# Mutating an antibody Fv against a winged helix-turn-helix protein

The target was a winged helix-turn-helix domain-containing protein, possibly represented here by a single domain.

Target sequence: MSNCETKVLSALKKGMRVTRKTAIQRGWCENLTATISDLRSKGYPIDTVTAKLPEGGSYTRYRLNQAAAS

Starting antibody Fv: VH: QVQLVQSGAEVKETGESLNISCKVSGNSFTDYEISWVRQMPGNGLEWMGRIDPGKNNINYRPSFQGHVTISADKSTSTAYLQWRSLKASDTAMYYCAREGPLGSSSGYTFDPFDIWGQGTMVTVSS VL: EIVMTQSPLTLPVTPGAPASISCRSSQSLVDDDGDNDLDWYLQKPGQSPQLLIYLASKRYSGVPDRFSGSGSGTDFTLKISRVEAEDVGVYYCMQPMSYPDFGQGTRLEIK

Structure prediction before any mutation:
Amino acid sequence: MSNCETKVLSALKKGMRVTRKTAIQRGWCENLTATISDLRSKGYPIDTVTAKLPEGGSYTRYRLNQAAAS
Amino acid sequence: QVQLVQSGAEVKETGESLNISCKVSGNSFTDYEISWVRQMPGNGLEWMGRIDPGKNNINYRPSFQGHVTISADKSTSTAYLQWRSLKASDTAMYYCAREGPLGSSSGYTFDPFDIWGQGTMVTVSS
Amino acid sequence: EIVMTQSPLTLPVTPGAPASISCRSSQSLVDDDGDNDLDWYLQKPGQSPQLLIYLASKRYSGVPDRFSGSGSGTDFTLKISRVEAEDVGVYYCMQPMSYPDFGQGTRLEIK
């Protein structure tokens, strides 16, 4: 598991916000979308969430989903 | 007005199952996340987990994962907290709370809990 | 995961006097937009918790202006300019940046 994947997964497990801005500002990785795709391929249940900004527009964040598998 | 109305007090024995509820009225159930918070006798507040009913996204504090189950029923606008097998240490007051639309300017992890249920006292004896 | 430490744990106050409650976090609560993500709650005797302050300094609707929050980074303060009898209860700070962690609480008492 890459250093970026390790940091992103750790943040998700703590319930931290994980966005592209987060990953860049903290120096984790530049391509968060690819990292999330890789984690999903390894079986991690990660949801994409679209959130609204106060001034309009939207952004993408990620979080784990710990619901039982159907 | 938004209200979170919880099910009544429970007196149970160790090993029994339990399902307590939190019914939401006065807003769209799927628009807001519902958290469960535990308060053991004489102690402070402890976040247990939450559900986003619109996306069926559920998160648990690691110490509660596997010990409780959080769910929701959109047709009745009700969130649930469930135990398969109660322990004496589950004796506590349990609150549900809504993440309100007050979110940080960043719109990030957890919005403030602006509306709380009245609490459900659970007493577990051996 | 973030340890929230409040002081004092018990705060006896004369009616009409000011009160100050400290909350310290084990990690910075500054988010990516520069906001301080810290909330304050009051639990009055026999009641559910109620939101007082969010984003370190913003008063929730209906909260009297004698309540104010301040601080940044890891050090935060809740102040009551003139304590009233209705302010009795336990005050909790909470970090919402990750799975929420509450402080242990400060019990405000009238002496």

The site was rich in basic residues. One side comprised helices and loop residues from L12 to R26. The other included strands bearing D47, V49, K52, Y59, R61 and R63, and a loop at N65 to A67.

Antibody residues are marked HC (heavy chain) or LC (light chain) and numbered sequentially along each chain; unmarked residues belong to the target. All structures and binding effects described here were computed, and none was measured.

## Design 1: LC Y99→F

For LC Y99→F, the prediction was better binding. Both rings at this CDR-L3 position lay against K14 and G15, with the same main-chain hydrogen bond to K14. The hydroxyl appeared dispensable, although the contacts did not explain the gain. This design became the running best.

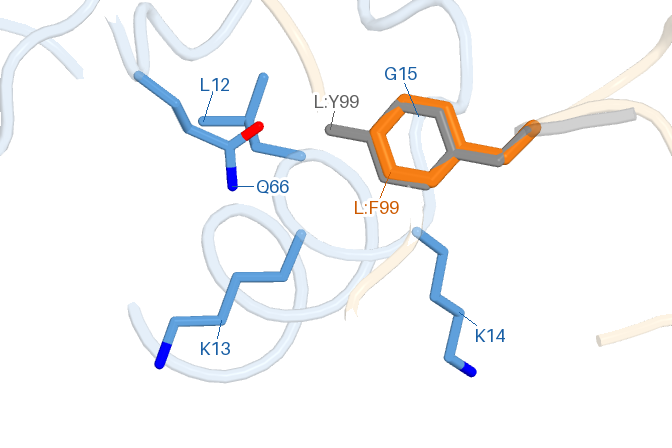
LC Y99→F near K13, K14 and G15, with the old side chain gray, the new one orange and target residues blue. Only one of the repeated predictions is pictured each time, with dashes for its possible hydrogen bonds; the text goes by what most predictions agree on, which may be fewer bonds.

## Design 2: HC T109→S and LC F99→Y

The predicted affinity of the HC T109→S, LC F99→Y variant came out ahead of the running best. In CDR-H3, serine kept threonine's packing against M16 and R17 but exchanged hydrogen bonds to R17 for bonds to R61 and the G15 backbone. The restored tyrosine touched K13 as well as K14 and G15.

Both mutations were carried forward, leaving serine as the only difference from the start and thus the source of the net gain. Shedding a methyl group may have let the loop settle more comfortably.

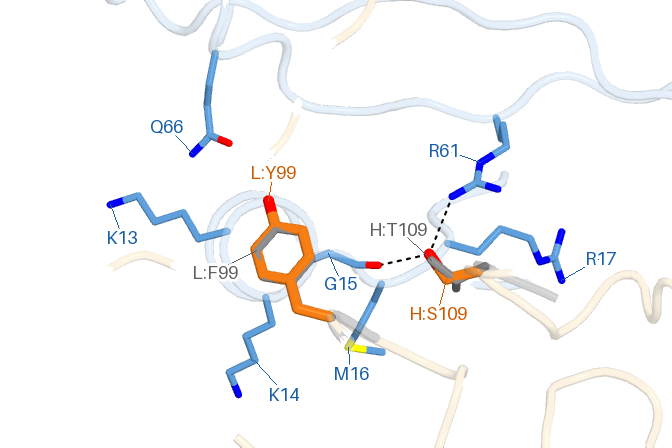
HC T109→S and LC F99→Y, with K13 through R17 and R61.

## Design 3: HC N57→D

For modelled binding, HC N57→D was very harmful. The CDR-H2 asparagine had hydrogen-bonded to D47 and the L64 backbone while resting against R63 and N65. The variant could not be placed reliably and was dropped. Aspartate lacks the amide's hydrogen-bond donor and would probably repel D47, despite the site's overall positive charge.

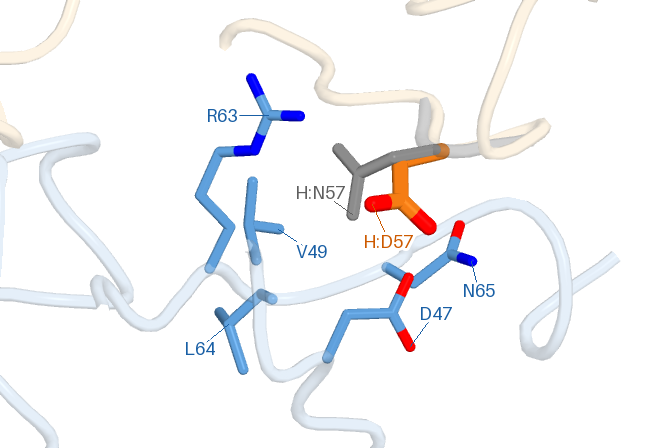
HC N57→D laid onto the earlier design's pose, beside D47, R63, L64 and N65.

## Design 4: HC G107→S

Predicted affinity for the HC G107→S variant went down. This CDR-H3 glycine had only grazed R17. Serine gained a backbone hydrogen bond to Y59, but HC S106 lost its bond to R17 and HC S109 lost its packing against M16 and R17. The added side chain may have reshaped the loop, and glycine was retained.

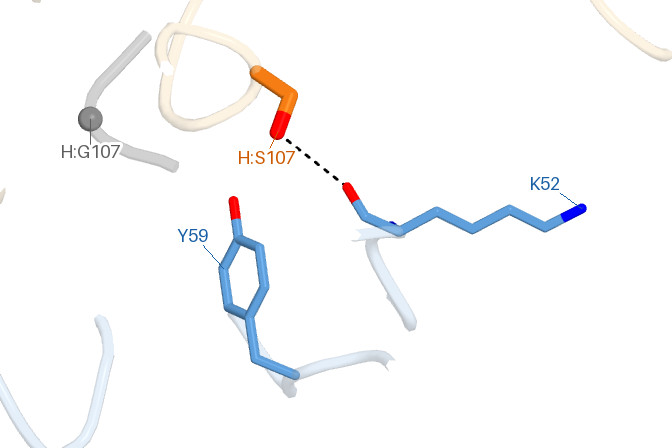
HC G107→S near K52 and Y59, with the old binder laid onto the new pose.

## Design 5: HC N59→E and LC Y99→D

Versus the running best, HC N59→E with LC Y99→D was predicted to bind far worse. The CDR-H2 asparagine had bonded to the L64 backbone, and the tyrosine had covered K13 to G15. No dependable pose emerged, and the pair was discarded. Losing the amide donor, the ring or both could have been responsible.

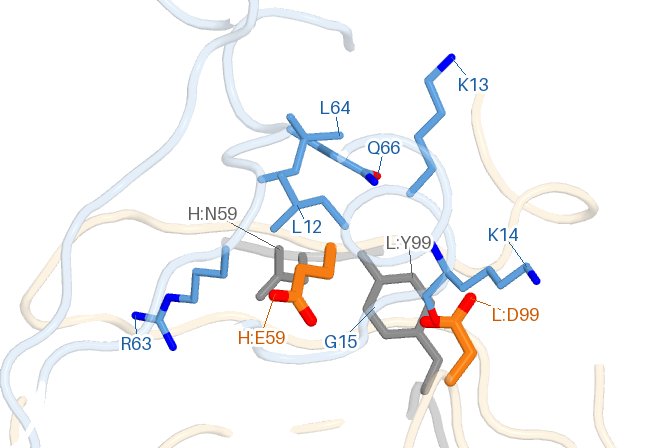
HC N59→E and LC Y99→D, with K13 to G15, R63 and L64.

## Design 6: LC M97→E

For LC M97→E, the computed verdict was much weaker binding. The CDR-L3 methionine had only brushed G15, M16, R17 and R26. Nearby arginines might seem to invite glutamate, but the variant's placement was uncertain. Methionine, which was kept, may have supported the antibody's own loop packing.

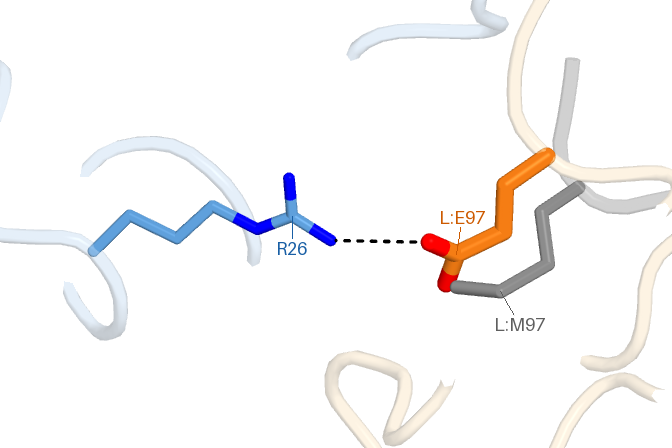
LC M97→E near R26.

## Design 7: LC D32→E and LC D33→G

The modelled affinity of the LC D32→E, LC D33→G variant came out far behind the running best. In CDR-L1, LC D32 had formed salt bridges with R17 and R26, and LC D33 with K21. Glutamate kept only the R26 bridge, while glycine made no stable contact. Several CDR-H3 contacts also shifted. Reduced charge pairing plausibly contributed, and neither mutation was kept.

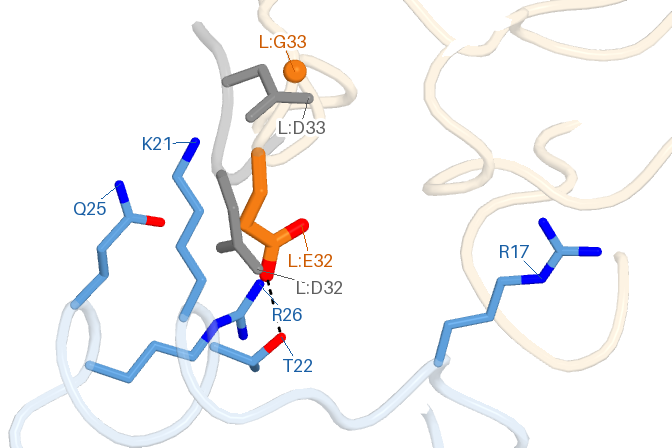
LC D32→E and LC D33→G, with R17, K21, T22 and R26.

## Design 8: HC E33→N and HC S109→N

For predicted binding, HC E33→N with HC S109→N was strongly detrimental. Neutralizing the CDR-H1 glutamate removed its salt bridge with R63. HC N109 still bonded to G15 and R61 but no longer lay against M16. Either the lost charge or the extra bulk could have mattered, and both mutations were set aside.

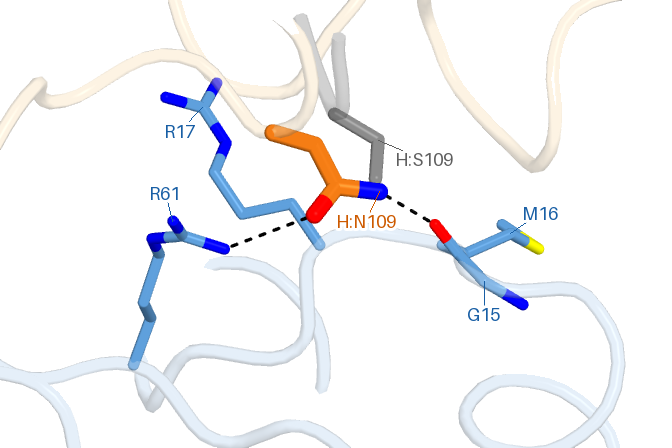
HC S109→N among G15, M16, R17 and R61.

## Design 9: HC Y108→N and LC S98→G

Predicted affinity for the HC Y108→N, LC S98→G variant fell sharply. Both positions made only glancing contact before and after, the first with R17 and R61, the second with K14 to M16. HC S109 lost a hydrogen bond to R61, but the contacts hardly explained so large a drop. The original residues stayed and may have helped shape their CDR3 loops.

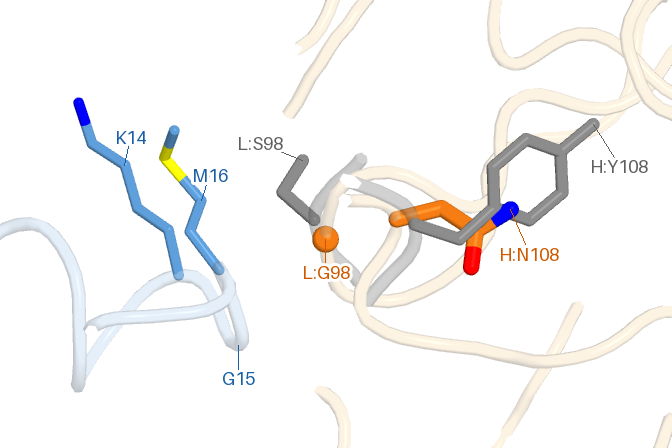
HC Y108→N and LC S98→G, with K14, G15 and M16.

## Design 10: HC E33→D and HC D52→N

Versus the running best, HC E33→D with HC D52→N was expected to bind better. Both original acids had paired with R63. The shorter HC D33 kept its salt bridge, while neutral HC N52 in CDR-H2 settled against V49. HC N57 also reached V49, and HC D31 and HC Y32 gained packing against K52, although HC S109 lost a bond to R61.

One acid apparently sufficed for R63, and the broader contact with the strands may have provided the gain. The mutations were carried forward together, their separate contributions unknown.

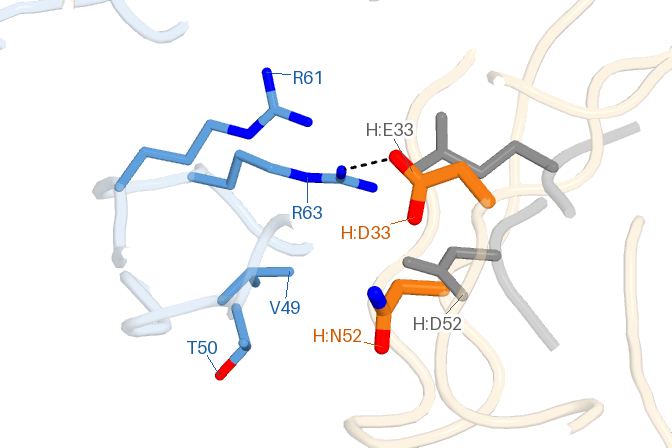
HC E33→D and HC D52→N near V49, T50, R61 and R63.

## Design 11: HC I58→V

For HC I58→V, the prediction was essentially no difference. This CDR-H2 position bonded to N65 and Q66 through its backbone, and the smaller valine preserved those bonds and the packing against A67. Isoleucine remained in the running best.

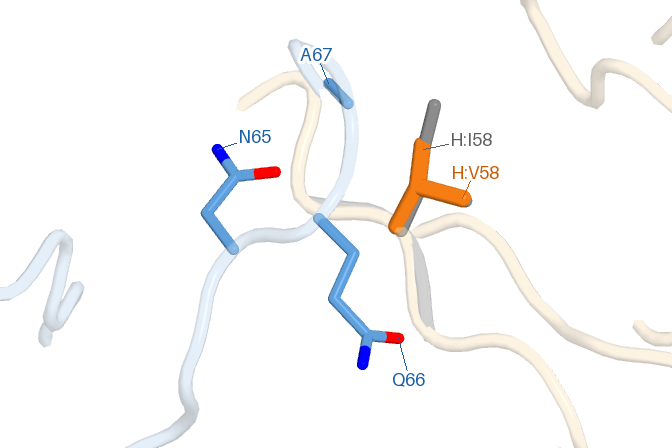
HC I58→V beside N65, Q66 and A67.

## Design 12: HC S105→W and LC Y99→S

The computed affinity of the HC S105→W, LC Y99→S variant came out behind the running best. Tryptophan gave CDR-H3 new packing against L53. LC S99 hydrogen-bonded to the K14 backbone but gave up the ring's packing across K13 to G15. The HC E99 salt bridge to R61 and the HC P101 contact with K52 also disappeared. These losses seemingly outweighed the gains, and the pair was dropped.

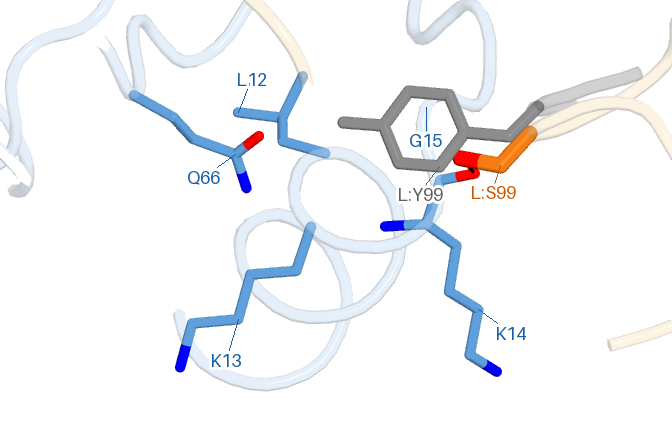
LC Y99→S near K13, K14 and G15.

## Design 13: HC N59→P and LC S98→A

For modelled binding, HC N59→P with LC S98→A was severely damaging. The variant had no trustworthy pose and was not kept. Proline removed the amide that had bonded to L64 and may have distorted the neighbouring backbone. LC S98 had made little target contact, but an effect of losing its hydroxyl could not be excluded.

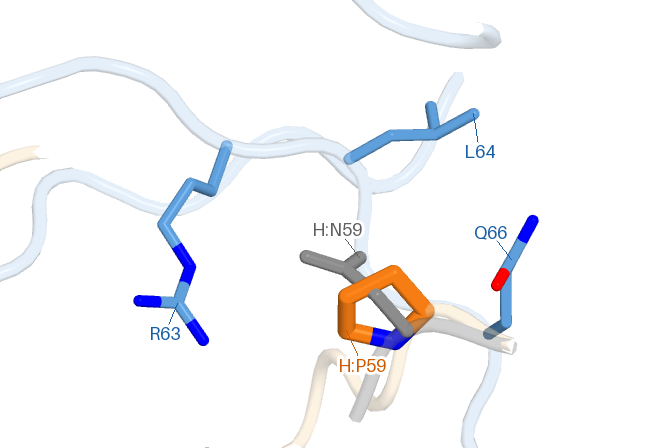
HC N59→P laid onto the earlier design's pose, near R63, L64 and Q66.

## Design 14: HC S109→G

Predicted affinity for the HC S109→G variant stayed about the same. Glycine kept the backbone bond to R61 but lost serine's contacts with M16 and R17, and HC E99 lost its bridge to R61. Those interactions were apparently dispensable or offset by an easier fit. Serine was retained.

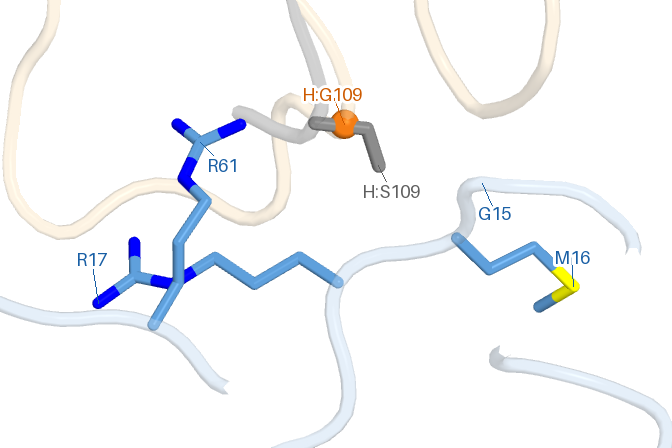
HC S109→G with G15, M16, R17 and R61.

## Design 15: HC L102→F and HC S109→W

Versus the running best, HC L102→F with HC S109→W was predicted to bind much worse. Phenylalanine, like leucine, merely skimmed P54. Tryptophan lost the packing against M16 and R17 and the backbone bond to R61. HC E99 switched from R61 to R17, and HC R50 approached the like charge of R17. The large ring probably disrupted this region, though it was not tested alone. Neither mutation was kept.

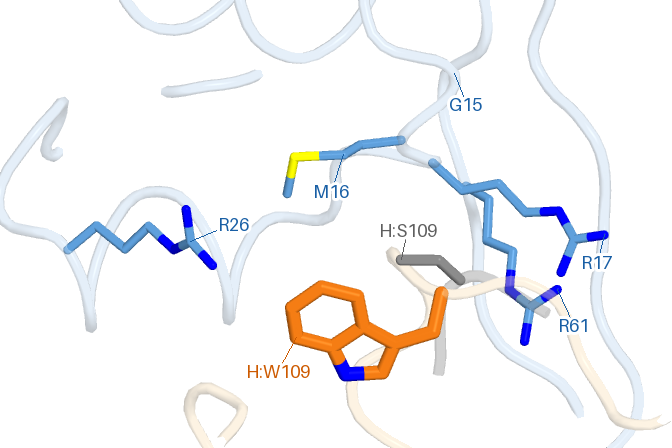
HC S109→W among G15, M16, R17, R26 and R61.

## The final design

Design 10 was the best overall, carrying HC E33→D, HC D52→N and HC T109→S. It was predicted to bind far better than the start, and its interface was modelled with confidence.

Final sequence: VH: QVQLVQSGAEVKETGESLNISCKVSGNSFTDYDISWVRQMPGNGLEWMGRINPGKNNINYRPSFQGHVTISADKSTSTAYLQWRSLKASDTAMYYCAREGPLGSSSGYSFDPFDIWGQGTMVTVSS VL: EIVMTQSPLTLPVTPGAPASISCRSSQSLVDDDGDNDLDWYLQKPGQSPQLLIYLASKRYSGVPDRFSGSGSGTDFTLKISRVEAEDVGVYYCMQPMSYPDFGQGTRLEIK

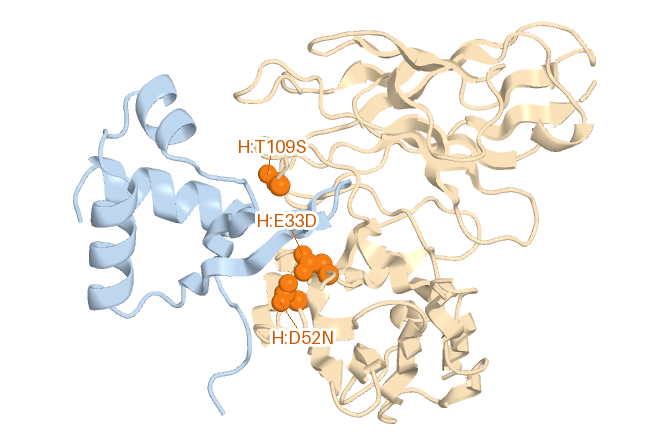
The final complex, with the target pale blue, the binder pale orange and side chains that differ from the start as orange spheres.

## What this target wants from a binder

The predictions favored acids at particular places: HC D33 facing R63, paired with a neutral HC N52 against V49, and LC D32 and LC D33 facing the helix around K21. Adding acid elsewhere fared poorly, including at HC 57, beside D47. The preferred designs kept asparagines at HC 57 and HC 59 to bond with the L64 backbone, while HC 58 accepted either isoleucine or valine.

Around K13 to R17, the predictions favored an aromatic ring at LC 99, glycine at HC 107 and a very small residue, serine or glycine, at HC 109. They argued against bulk at HC 109 and against treating lightly contacting residues as free to change, since designs that altered LC M97, LC S98 or HC Y108, alone or with another mutation, all had much weaker predicted binding.